User: What chemical problem does this site on acidic phospholipase A2 5 from Naja sagittifera pose for an 89-residue minibinder?

Target: NTYQFRNMIQCTVPSRSWWDFADYGCYCGCGSGTPVDDLDRCCQVHCNCYRQAGEISGCRPKFKTYTYECSGGTLTCKGDNNACAASSCDCDRLAAICFAGAPYNDNNYNIDLKARCN

Starting binder: QTLRERFPRASERELRKYAEARSAVSEIKRLAAKARANGRPSPSEADLAELDRLADRVEEAVRDGALSFDEAYERFMEPVIEYAVYYFN

This is the structural model for those sequences.
């Protein structure tokens, strides 16, 4: 679930508040348009990943509790997740890793969505 | 007034959880205003006021010893974070 995703981000990007990723570019909080940079592309992939996981019957990735571990620099989805939980966990894991490798540009936080995300 | 002064018996872990939950409430309010301005679903002003009351109840319950911080956090602050989920997409 998104509480777990927040904890994943805190694990992979401990230098930043998770809220720094909540209103960034066009896709971090998901929307439309051309991604503004690499970090926004991480979010676009995450949004699409959730859409695909949501095709599983009864699966709501934002709310599905899964099992995971973040230790020793390694973020792992555990093997006791059902199909919905496994997909949701993998969406969040890949995004948290993606965020850690992407530059953060302060100018792309809190942008004008109407003007820039068509 | 610092969080340590308001919660003199709380562990460092508990204070961090509370500060994060308060930050979440503030950010939800800003994002709600932005979502409304962009024609996206947003919590009502009544729902936002309820989030403030939930955060205040966590503080009161822990200060008064009626709940442990972890119990109060689970009852009151996790819905705060779930509201954030609901409106972020």
């Amino acid at each position: 679930n998104t509480y777990q995703f927040r904890n994943m981000i805190q694990c992979t990007v401990p230098s930043r508040s998770w809220w720094d990723f909540a209103d960034y570019g066009c896709y971090c909080g998901c929307g439309s348009g051309t991604p503004v940079d690499d970090l926004d592309r991480c979010c676009q992939v995450h949004c699409n990943c959730y859409r695909q996981a949501g095709e599983i019957s009864g699966c709501r990735p934002k709310f599905k509790t899964y099992t995971y571990e973040c230790s020793g620099g390694t973020l792992t989805c555990k093997g006791d997740n059902n199909a919905c939980a496994a997909s949701s966990c993998d969406c969040d894991r890949l995004a948290a890793i993606c965020f850690a490798g992407a530059p953060y540009n302060d100018n792309n936080y809190n942008i004008d969505l109407k003007a820039r995300c068509n | 007034q610092t969080l340590r002064e308001r919660f003199p018996r709380a562990s460092e872990r508990e204070l961090r959880k509370y500060a994060e939950a308060r930050s979440a409430v503030s950010e939800i309010k800003r994002l709600a205003a932005k979502a409304r301005a962009n024609g996206r679903p947003s919590p009502s002003e009544a729902d936002l006021a309820e989030l403030d009351r939930l955060a205040d109840r966590v503080e009161e319950a822990v200060r008064d010893g009626a709940l442990s911080f972890d119990e109060a956090y689970e009852r009151f602050m996790e819905p705060v974070i779930e509201y954030a989920v609901y409106y972020f997409n």

Reply: The binder has to cover aromatic side chains while satisfying charged and polar groups nearby. Its first helix runs across the target's Trp19 and Asp23 toward Tyr109 and Asn110, while its third helix and tail meet the target's Tyr3, Trp18 and Phe63. All structures and outcomes here are computed, not measured.

User: Take the best design so far as each round's baseline, with all mutations in the binder. What's the likely effect of Lys34Ser?

Reply: Likely a loss in binding. On the first helix, Lys34 forms a salt bridge with target Asp23, hydrogen-bonds to target Asn110 and the Ile111 backbone, and rests against target Leu113. Serine is probably too short to replace those links, though the variant cannot be placed reliably. Lysine stays.

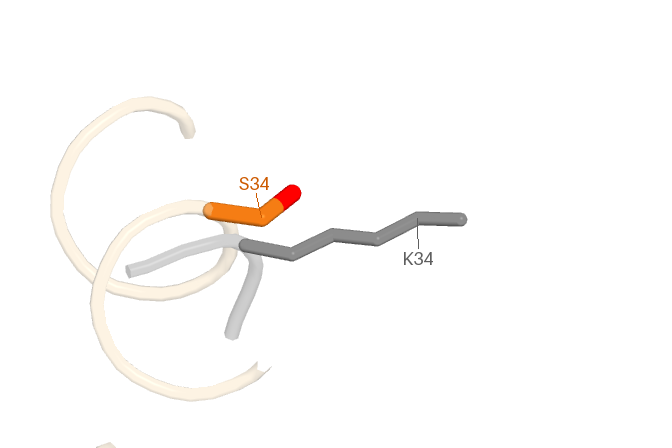
Lys34Ser, with the old binder overlaid on the new pose; close-ups show old side chains in gray, new ones in orange and any target residues in blue. The close-ups each come from a single predicted structure, whose polar contacts are dashed; the text follows the consensus of the predictions, so the two can differ.

User: Where does Ala24Met land relative to the baseline?

Reply: On par, as predicted binding goes. Ala24, on the first helix, touches target Trp19. Methionine offers more nonpolar surface, but the modelled arrangement is too uncertain to say whether that gets used. Alanine stays.

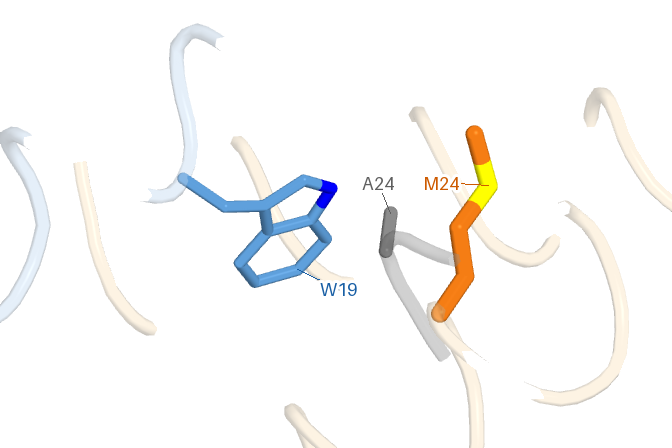
Ala24Met beside target Trp19.

User: Which way does Glu27Asn shift affinity?

Reply: Upward; predicted affinity rises, and Asn27 is carried forward. This first-helix position keeps touching target Trp19 but loses its hydrogen bond to target Tyr109. Removing a negative charge near an acidic surface may outweigh that loss.

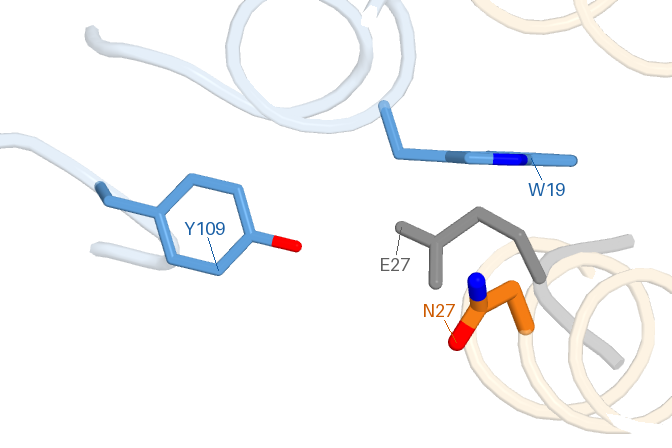
Glu27Asn with target Trp19 and Tyr109.

User: Do Asn27Tyr, Arg30Glu and Val85Gln together disrupt association?

Reply: Yes, predicted association weakens, so the baseline holds. The binder sits differently, and none of the new residues keeps a stable contact. Previously, Asn27 touches target Trp19, Val85 touches target Thr2, and Arg30 pairs with target Asp23 while hydrogen-bonding to target Tyr109 and Asn110. Reversing the charge beside that aspartate is a plausible cause, but this round doesn't isolate it.

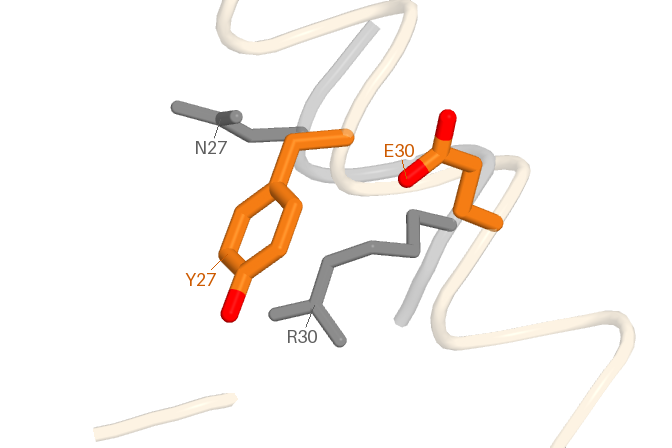
Arg30Glu and Asn27Tyr, with the old binder overlaid on the new pose.

User: What outcome is expected for Asn27His?

Reply: Binding is likely impaired, so asparagine stays. Both side chains touch target Trp19. Elsewhere, binder Arg30 loses its hydrogen bond to target Asn110, and binder Leu31 leaves target Trp19. New contacts, including binder Glu82 against target Tyr3, apparently don't compensate.

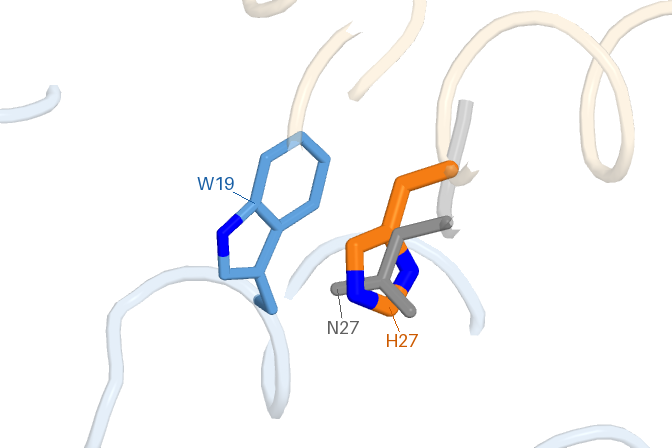
Asn27His beside target Trp19.

User: What's the likely effect of Asn27Val, Arg40Gln and Asn89Tyr?

Reply: Likely no real change, and none is kept. Valine still touches target Trp19. At the binder's tip, tyrosine turns a glancing contact into broad packing on the target's Tyr27 to Cys30 loop and the helix around its His46. However, the binder's loop position 40 loses a hydrogen bond to the target's Gly29 backbone. Gains and losses may cancel.

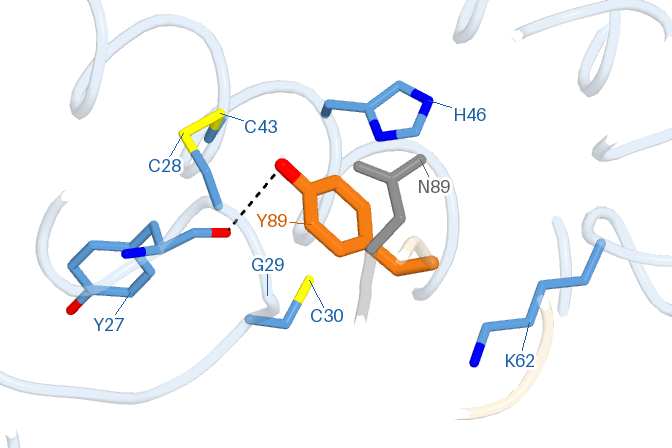
Asn89Tyr among target residues including Tyr27, Cys30, Cys43 and His46.

User: Where does Asn27Lys land?

Reply: Above the baseline in predicted binding, so it is adopted. Lysine still lies against target Trp19, and its positive charge may suit the acidic surroundings. Binder Phe88 also gains contact with target Phe5 and Trp18, and the backbone of binder Val85 hydrogen-bonds to target Lys62.

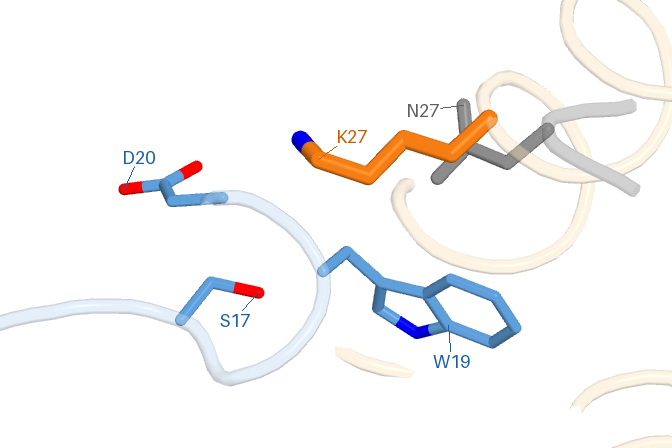
Asn27Lys with target Ser17, Trp19 and Asp20.

User: Predict the direction in which Ile81Trp shifts affinity.

Reply: Neither direction; affinity is likely unchanged. Ile81, on the third helix, already meets target Tyr3 and Trp18. The larger ring also reaches target Arg6, but contacts elsewhere are traded, with binder Val80 leaving target Trp19. Isoleucine stays.

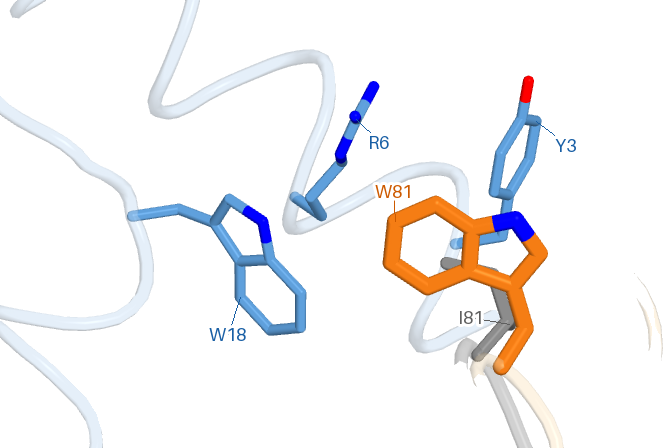
Ile81Trp with target Tyr3, Arg6 and Trp18.

User: Does Lys34Ile disrupt association?

Reply: Yes, predicted association is far weaker, and no dependable bound arrangement emerges. Isoleucine's side chain can form neither the salt bridge to target Asp23 nor the neighboring hydrogen bonds. Since serine also loses ground, this position probably needs lysine's reach and charge. The baseline holds.

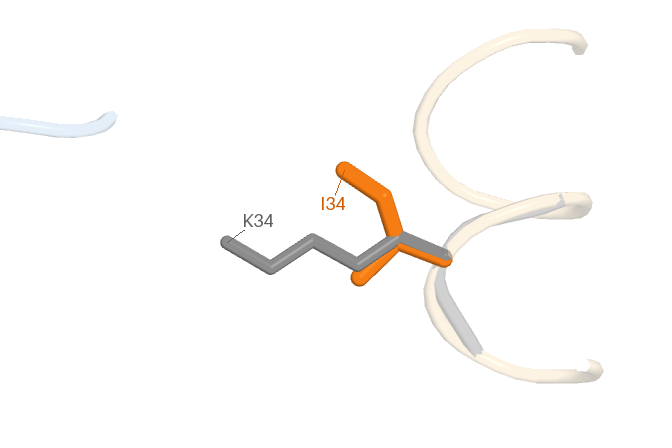
Lys34Ile, with the old binder overlaid on the new pose.

User: What outcome is expected for Tyr87Phe?

Reply: Binding is likely improved, and Phe87 joins the baseline. With or without its hydroxyl, this third-helix ring only grazes target Ala22 and Gly29, so the contacts don't explain the gain.

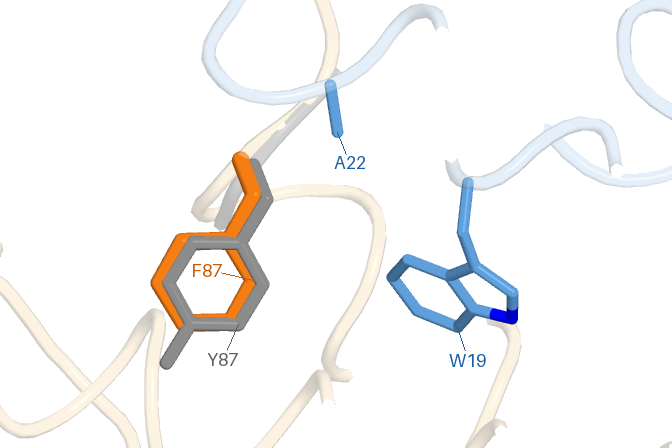
Tyr87Phe with target Trp19 and Ala22.

User: What's the likely effect of Ile81Ala?

Reply: Likely no real change, although alanine gives up the packing against target Tyr3 and Trp18. With both larger and smaller residues tolerated, this position seems to contribute little. Isoleucine remains.

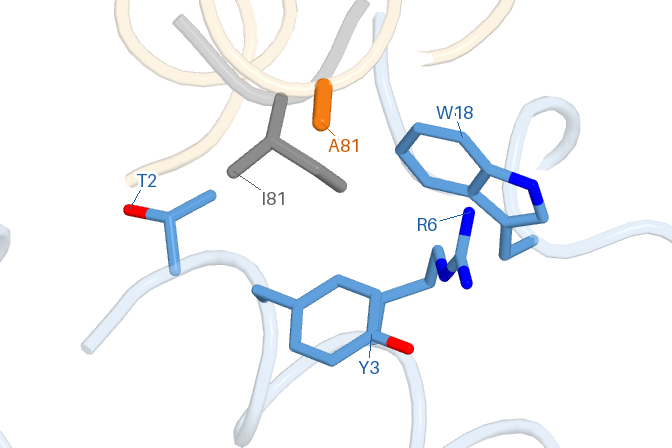
Ile81Ala with target Thr2, Tyr3, Arg6 and Trp18.

User: Where does the combination of Ala24Asp, Lys27His and Glu60His land?

Reply: Above the baseline in predicted binding, and all three are kept. Asp24 retains contact with target Trp19 and adds a hydrogen bond to it. His27 touches the same ring, as lysine does, while position 60, on the second helix, has no lasting contact either way. Binder Glu20 gains a salt bridge with target Arg6. No single mutation can be credited, especially as histidine alone fares worse than asparagine at position 27.

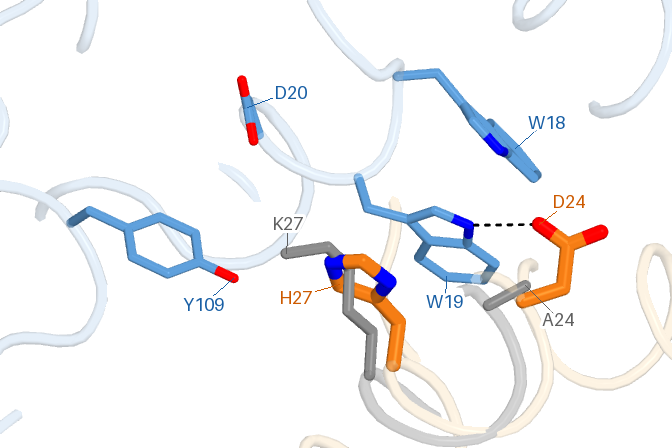
Lys27His and Ala24Asp with target Trp18, Trp19, Asp20 and Tyr109.

User: Which way do His27Phe, Arg40Phe and Phe88Leu shift affinity?

Reply: Sharply downward in the prediction, so none is kept. Phe27 extends from target Trp19 to Ala22 and Tyr109, and Phe40 settles against target Cys30, which arginine only brushes. Leu88 keeps target Trp18 but trades the target's Trp19 and Ala22 for Thr2 and Phe5, while binder Ala84 also leaves that Trp19. Uncovering this ring may be costly, though the mutations' effects can't be separated.

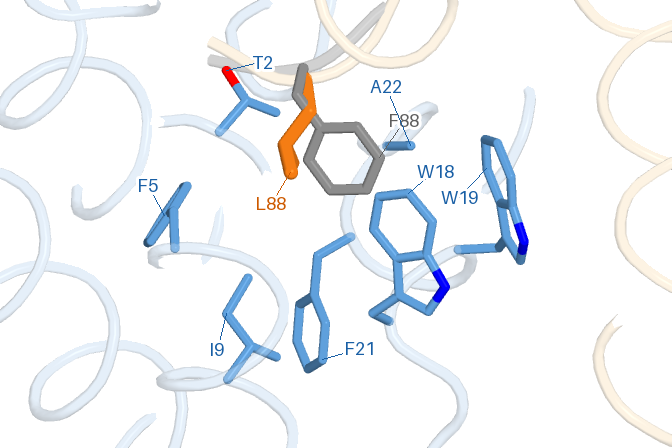
Phe88Leu among target residues including Thr2, Phe5, Trp18 and Trp19.

User: What outcome is expected for Ile28Leu, Pro79Leu and Tyr83Leu?

Reply: Binding is likely improved, and all three are adopted. Leu28 touches target Trp19 as isoleucine does, while positions 79 and 83 make no consistent target contact before or after. Binder Asn89 gains a hydrogen bond to the target's Cys43 backbone. Replacing proline may steady the third helix, but that remains an inference.

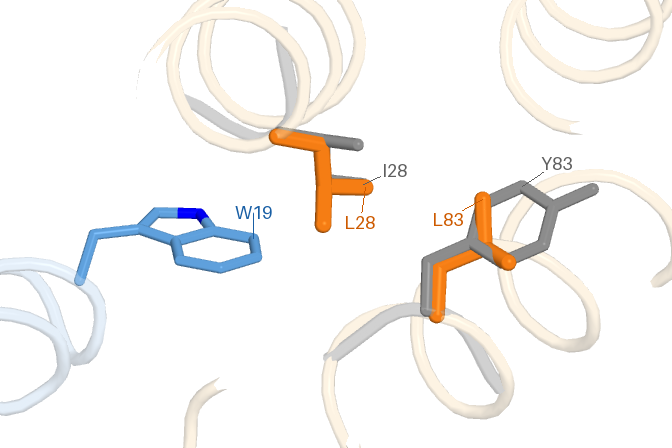
Ile28Leu and Tyr83Leu with target Trp19.

User: Which design is best overall?

Reply: This last baseline, predicted to bind far better than the start. It carries Ala24Asp, Glu27His, Ile28Leu, Glu60His, Pro79Leu, Tyr83Leu and Tyr87Phe.

Final binder: QTLRERFPRASERELRKYAEARSDVSHLKRLAAKARANGRPSPSEADLAELDRLADRVEHAVRDGALSFDEAYERFMELVIELAVYFFN

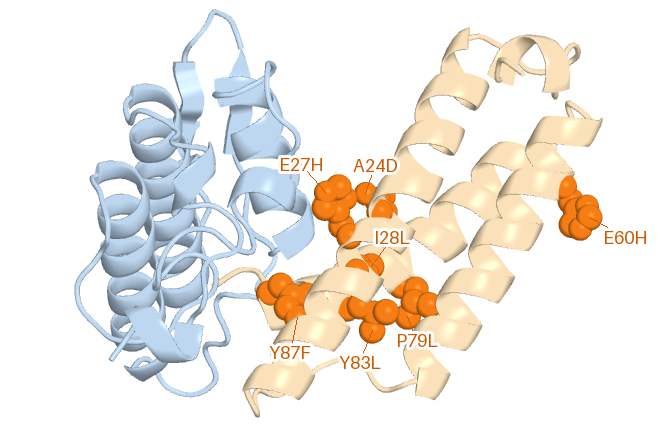
The final complex, with the target pale blue, the binder pale orange and side chains that differ from the start as orange spheres.

User: What does this target want from a binder?

Reply: The predictions favor long, positive side chains facing target Asp23 and Asn110: most clearly binder Lys34, and probably Arg30. They also favor surrounding target Trp19 with the binder's nonpolar Leu28, Leu31, Val80, Ala84 and aromatic Phe88, with Asp24 as a hydrogen-bond partner. At binder position 27, single mutations favor lysine over asparagine over glutamate, while histidine succeeds only in combination. Phenylalanine is preferred to tyrosine at binder position 87, and position 81 tolerates very different sizes.

They argue against removing the binder's charge at 34 and, less certainly, against reversing it at 30 or losing the ring at 88. Extra contacts alone don't guarantee better predicted binding.